The target was a YecA family protein from Beggiatoa: MMKVDFYQPLNKSLQQVGALMDIAEAHGILCGMLCASPHDTSYECWIKHVLGESSGKDLLAEEAQQQLIALREYTQHQLNADNFEFSLLIPQDDEPLYTRTQALSGWCEGFIFGLSLAGLHDIRQFEENIQDFIKDVLNISHLAPLTTSTEEDEAAYMELVEYIRIGVSNFYETAEENIQLPTMPS

The starting nanobody, numbered sequentially like the target, was: QVQLQESGGGLVQPGGSLRLSCSASGSTFNILLMGWYRQALGKQRELVANIISSGIAVYIDSVKGRFTISRDNAKNMVYLQMNSLKPEDTAVYFCNALQLRNLNIDDVRDYWGQGTQVTVSS

All structures and effects on binding described here were computed, and none was measured.

The first mutant, Leu33Met with Leu98Ile, was a far poorer predicted binder than the starting nanobody, which served as the reference. These leucines, in CDR1 and CDR3, had both rested against target His142, and the mutant could not be placed with confidence. Both replacements were hydrophobic, so shape may have mattered.

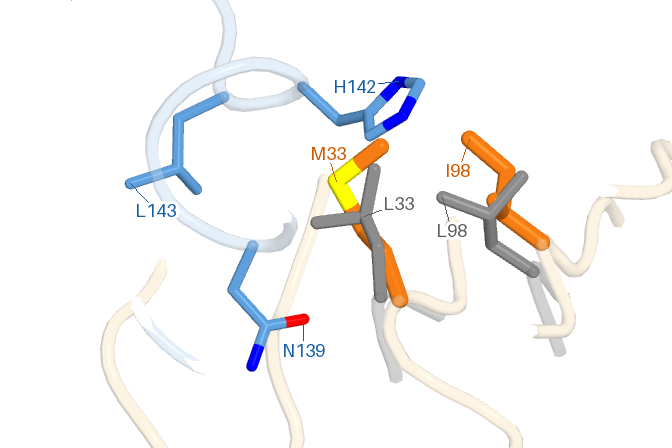
Leu33Met and Leu98Ile near target Asn139, His142 and Leu143, with old side chains gray, new ones orange and target residues blue. The close-ups each come from a single predicted structure, whose polar contacts are dashed; the discussion ignores those that don't recur across predictions.

Leu100Asp, Leu103Met and Asp106Asn, all in CDR3, were predicted to diminish binding sharply, leaving no reliable pose. Leu100 had packed against target Lys135 and Leu138, and Leu103 against target Ile123 and Arg124, while Asp106 hydrogen-bonded to target Ser116 and His121. A carboxylate in Leu100's largely nonpolar site was one plausible cause.

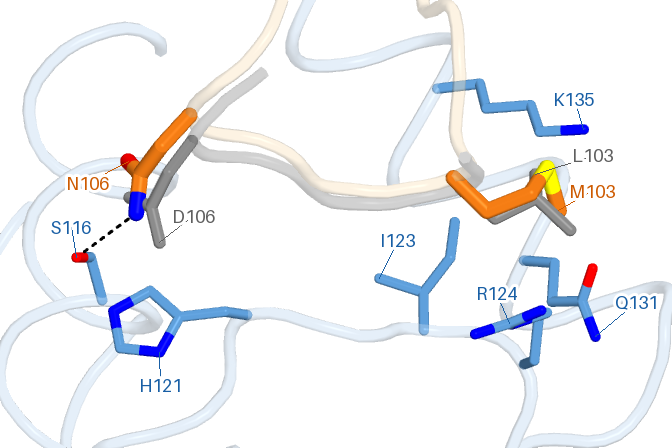
Leu103Met and Asp106Asn with target Ser116, His121, Ile123 and Arg124.

With Ile56Leu, Asn102Met and Asp106Glu, the nanobody was much less likely to bind, by the model. Ile56 in CDR2 had leaned on target Leu160, whereas Asn102 only grazed target Asp122 and Arg124. The longer glutamate may have misaligned Asp106's hydrogen bonds, but no trustworthy complex emerged to show it.

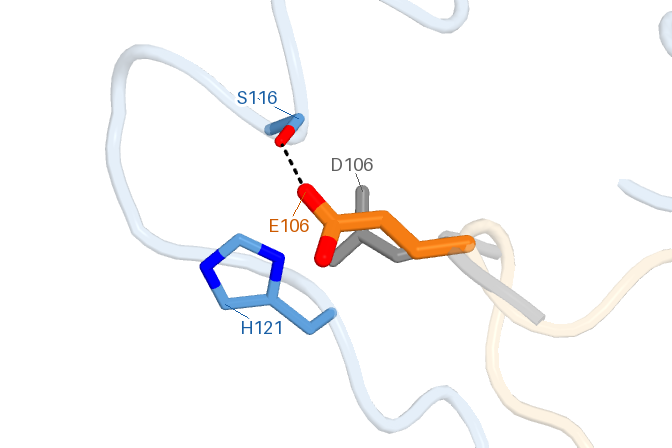
Asp106Glu beside target Ser116 and His121.

Asn50Asp, Leu98Arg and Ile105Arg were predicted to destabilize the complex severely, and its geometry became uncertain. Asn50 in CDR2 had only brushed target residues 142 to 144, but Ile105 had nestled among target Ile112, Leu115, Ser116 and His121. Burying a charge there, or where Leu98 met target His142, was probably costly.

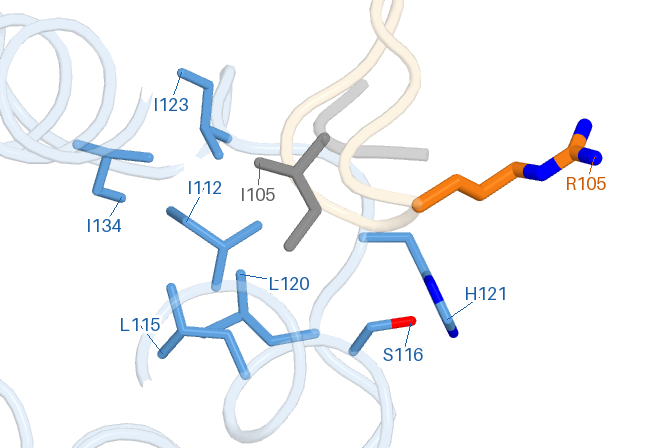
Ile105Arg, overlaid on the reference pose, among target Ile112, Leu115, Ser116 and His121.

Pairing Ile52Phe with Asp106Gly gave a much poorer predicted binder with no convincing placement. A ring might have crowded target Asn139 and Leu143, against which CDR2's Ile52 had fitted, and glycine lacked the side chain that had reached target Ser116 and His121.

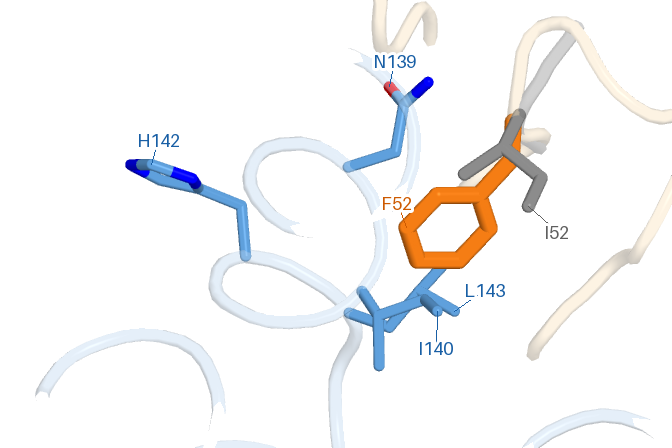
Ile52Phe, superposed on the reference pose, with target Asn139, Ile140, His142 and Leu143.

The modelled interface deteriorated drastically with Ile56Arg, Ile105Ala and Asp106Leu. No dependable pose remained, but the mutations put a charge where Ile56 had met target Leu160, trimmed Ile105's hydrophobic bulk and removed Asp106's hydrogen-bond acceptors. Any of these could have been responsible.

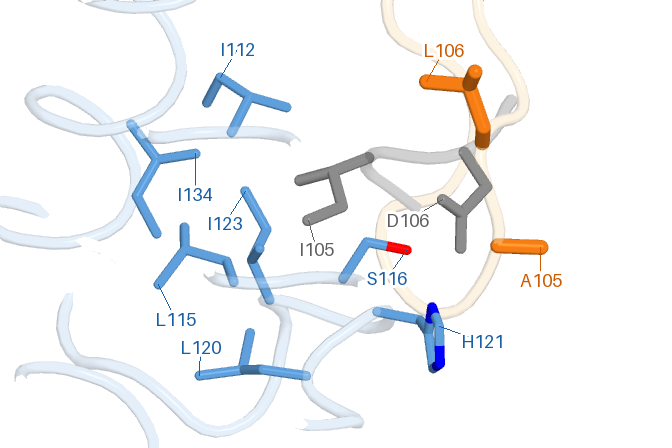
Ile105Ala and Asp106Leu, laid onto the reference pose, near target Ile112, Leu115, Ser116 and His121.

Tyr59Arg with Leu103Gly was predicted to boost binding, and this mutant became the reference. Gly103 gave up leucine's packing but kept the main-chain hydrogen bond to target Ile123, suggesting that the backbone was what counted there. In CDR2, Tyr59 had skimmed target Thr147, and Arg59 found no lasting partner. Elsewhere, nanobody Leu32 gained packing against target Asn139 and framework Asp61 a hydrogen bond to target Thr148, while nanobody Asn104 and Asp106 stopped packing against target His121. Neither mutation could be credited alone.

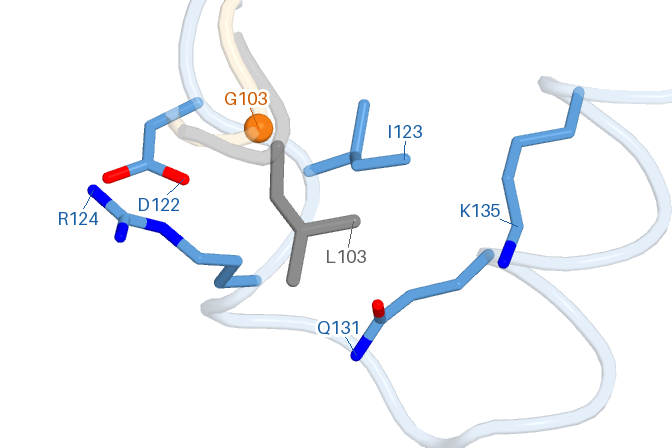
Leu103Gly alongside target Asp122, Ile123 and Arg124.

Leu100Tyr by itself made binding far less likely, by the model. The leucine had sat among target Ile123, Lys135 and Leu138, and with tyrosine the nanobody could not be reliably positioned. The site apparently preferred a compact aliphatic group to a long ring with a polar tip.

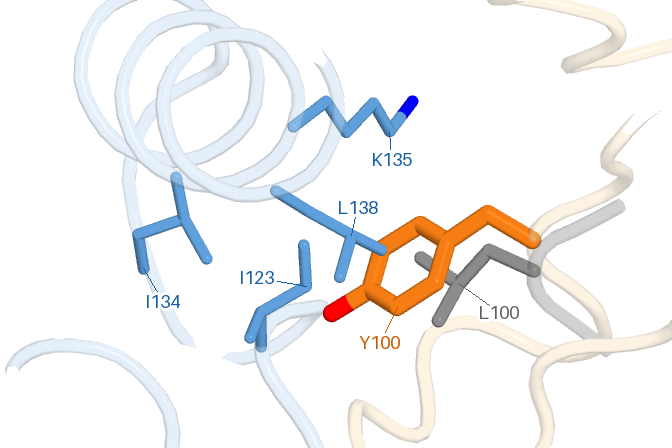
Leu100Tyr amid target Ile123, Ile134, Lys135 and Leu138.

Ser53Thr in CDR2 improved the modelled interface and was carried into the reference. Serine had made only glancing contact with target Asp136 and Asn139, whereas threonine hydrogen-bonded to that asparagine, perhaps because its branch oriented the hydroxyl. Nanobody Val58 also picked up packing against target Leu143.

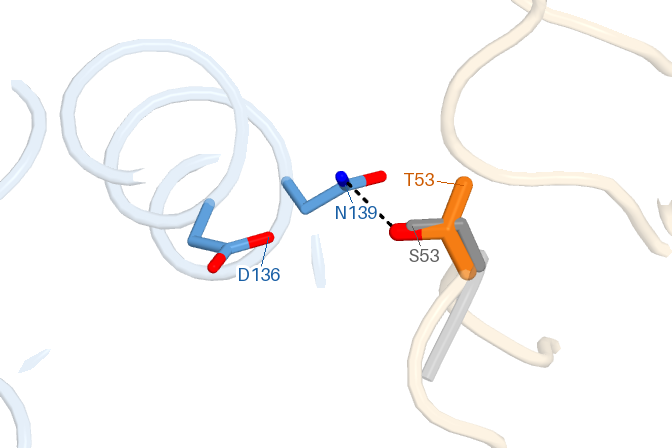
Ser53Thr next to target Asp136 and Asn139.

Leu33Tyr with Gly103Thr was predicted to diminish binding. Both positions kept their backbone hydrogen bonds, and Thr103 added bonds to target Asp122 and Arg124, but Tyr33 lost the packing against target His142. The pose shifted, bringing nanobody Met34 onto the target while breaking the bonds from Thr53 to target Asn139 and from Asp61 to target Thr147. The new contacts seemingly did not repay those losses.

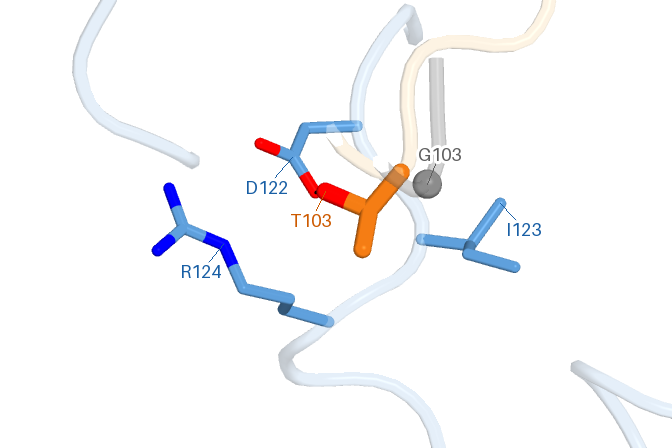
Gly103Thr with target Asp122, Ile123 and Arg124.

The Leu33Ser and Thr53Asp mutant was a poorer predicted binder than the reference. Both positions lost their hydrogen bonds to target Asn139 and now scarcely reached it. Serine was presumably also too small to replace leucine against target His142.

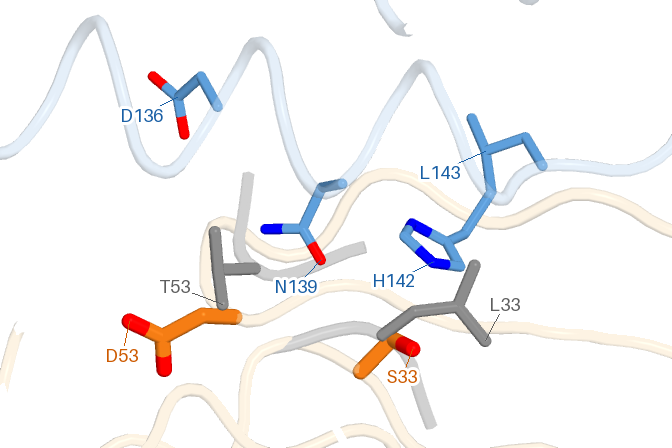
Leu33Ser and Thr53Asp near target Asp136, Asn139 and His142.

Leu98His alone was predicted to destabilize the complex greatly. The histidine still lay against target His142, as the leucine had, so the contacts did not explain the result. Partly burying a polar ring may have carried a cost.

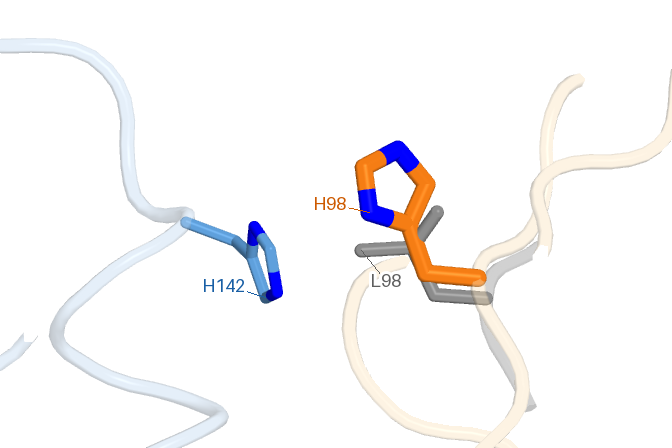
Leu98His opposite target His142.

Leu100Gln, Gly103Arg and Val108Met left the nanobody much less likely to bind, by the model, and without a credible pose. Glutamine brought polarity to Leu100's hydrophobic site, arginine added bulk where glycine had bonded to target Ile123, and methionine replaced a CDR3 valine lying just off target Leu138 and His142. Their effects could not be separated.

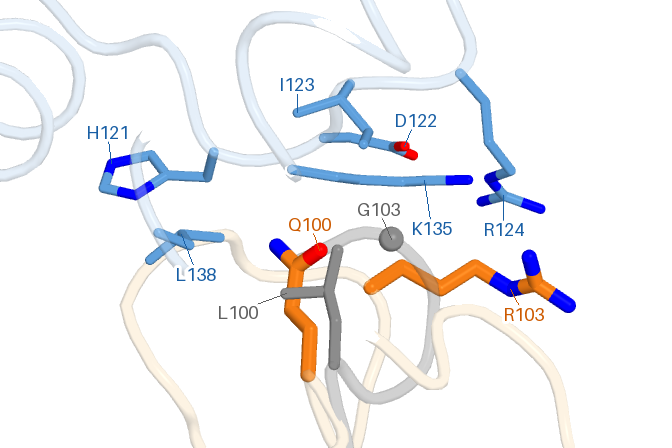
Gly103Arg and Leu100Gln with target Ile123, Arg124, Lys135 and Leu138.

Ile52Met, Leu100Trp and Gly103Trp were predicted to diminish binding steeply, and the arrangement of the chains was again uncertain. Tryptophan was probably too large for Leu100's place between target Ile123 and Leu138, although disturbing Ile52's packing or Gly103's backbone pairing could have contributed.

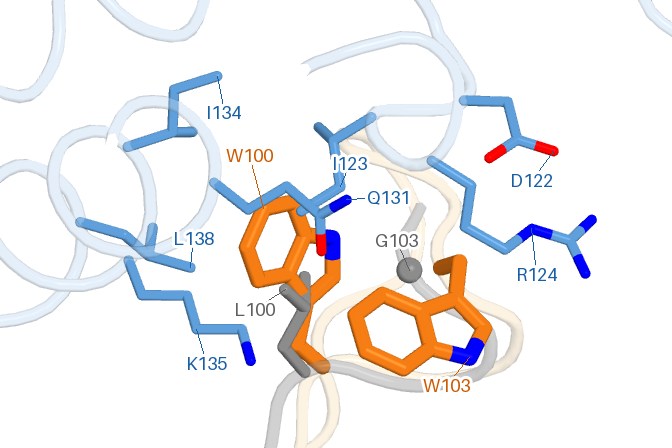
Gly103Trp and Leu100Trp near target Ile123, Arg124, Lys135 and Leu138.

The single mutation Ile52Val yielded a poorer predicted binder. Valine kept the same target partners, Asn139 and Leu143, so no lost contact accounted for this. Being one carbon smaller, it may have filled the space less completely.

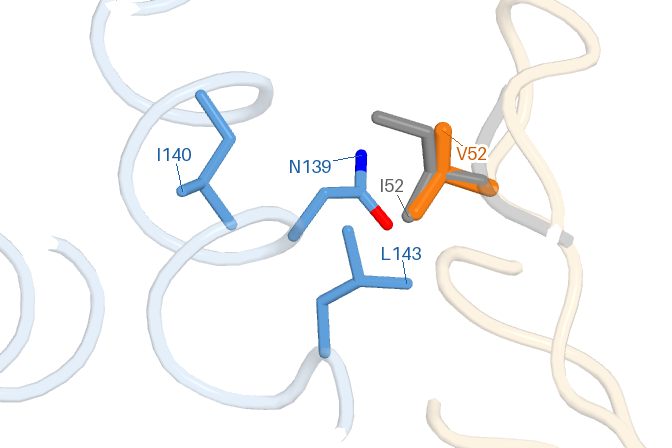
Ile52Val beside target Asn139, Ile140 and Leu143.

With Leu33His, the modelled interface deteriorated badly. Histidine packed against and hydrogen-bonded to target Asn139, but leucine's backbone bond to that residue and its contact with target His142 disappeared, as did Thr53's hydrogen bond. New packing by nanobody Asn50, Ile52 and Ile56 apparently could not compensate.

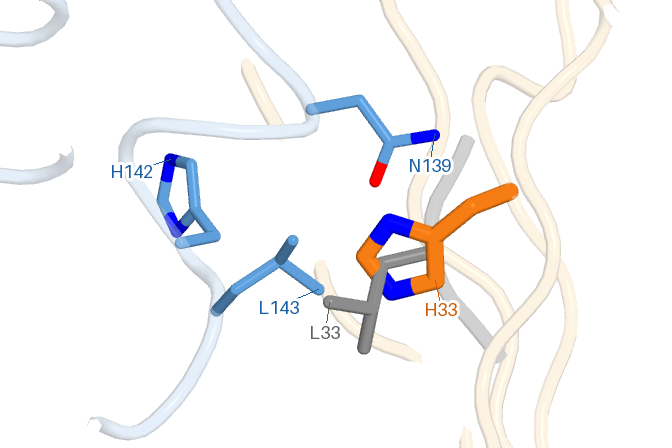
Leu33His with target Asn139, His142 and Leu143.

Ile56Gln with Val58Pro was predicted to destabilize the complex. These CDR2 positions had covered target Leu160, Leu143 and Leu146, and neither replacement held a steady contact. Despite some gains nearby, nanobody Leu33, Thr53 and Asp61 lost hydrogen bonds, possibly because proline disturbed the strand.

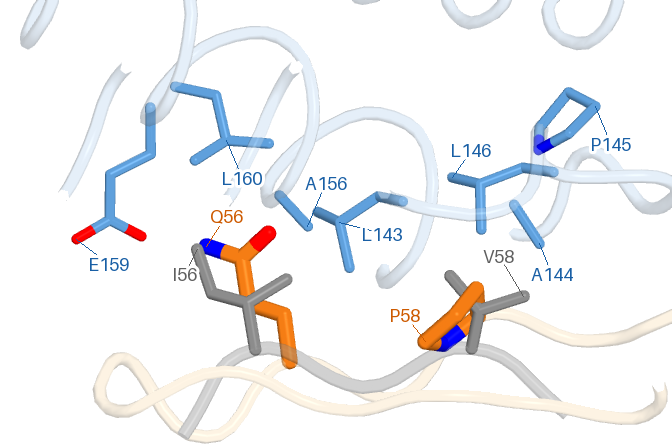
Val58Pro and Ile56Gln near target Leu143, Leu146 and Leu160.

Ile56Val, Val58Ala and the reversion Arg59Tyr together gave a better predicted binder, which became the reference. Val56 still reached target Leu160, Ala58 kept target Leu143 while exchanging Leu146 for Ala144, and Tyr59 again skimmed target Thr147. Nanobody Asn50 gained a hydrogen bond to the backbone of target His142 and packing against Leu143, and Thr53 added a backbone bond to target Asn139, though Asp61 lost its bond to target Thr148. Smaller side chains may have let CDR2 settle closer, but no mutation was tested separately.

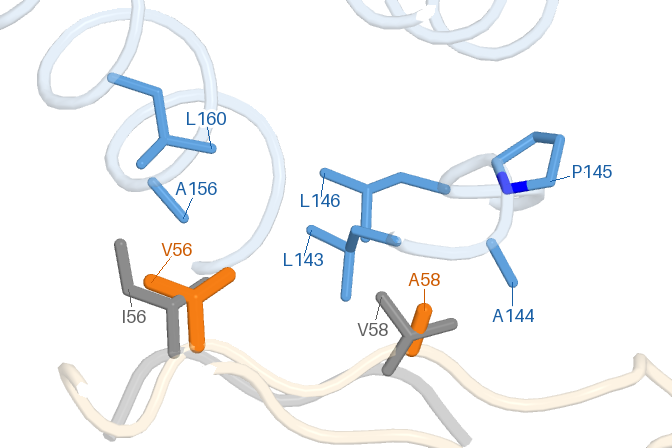
Val58Ala and Ile56Val with target Leu143, Ala144, Leu146 and Leu160.

That mutant was the best overall, a far better predicted binder than the start, with a confidently modelled interface. It retained Ser53Thr, Ile56Val, Val58Ala and Leu103Gly: QVQLQESGGGLVQPGGSLRLSCSASGSTFNILLMGWYRQALGKQRELVANIITSGVAAYIDSVKGRFTISRDNAKNMVYLQMNSLKPEDTAVYFCNALQLRNGNIDDVRDYWGQGTQVTVSS

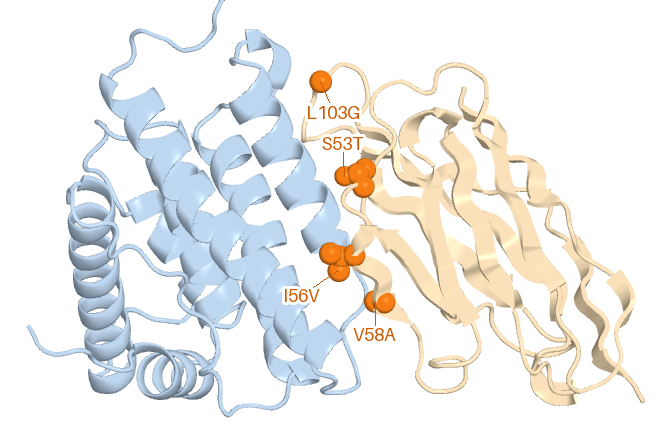
The whole final complex, with the target pale blue, the nanobody pale orange and side chains that differ from the start as orange spheres.

Taken together, the predictions favored a binder that gripped two neighboring patches. Around target Asn139, His142 and Leu143, they preferred leucines at nanobody positions 33 and 98, isoleucine at 52, and hydrogen bonds from Thr53 and Asn50. Small nonpolar residues at 56 and 58 extended this patch toward target Leu160 and Ala144. At its rim, framework Asp61 bonded to target Thr147 and framework Lys64 formed a salt bridge with target Asp153.

On the other patch, the favored design set Leu100 against target Ile123, Lys135 and Leu138, with CDR1's Asn30 and Leu32 alongside, and Ile105 against target Ile112 and Leu115. Glycine sufficed at 103 for backbone pairing, and Asp106 bonded to target Ser116 and His121, although positions 105 and 106 were only ever changed along with others. The predictions argued against putting rings, charges or polar groups in place of the central aliphatic residues, against shortening Ile52, and against trading the packing on target His142 for extra hydrogen bonds.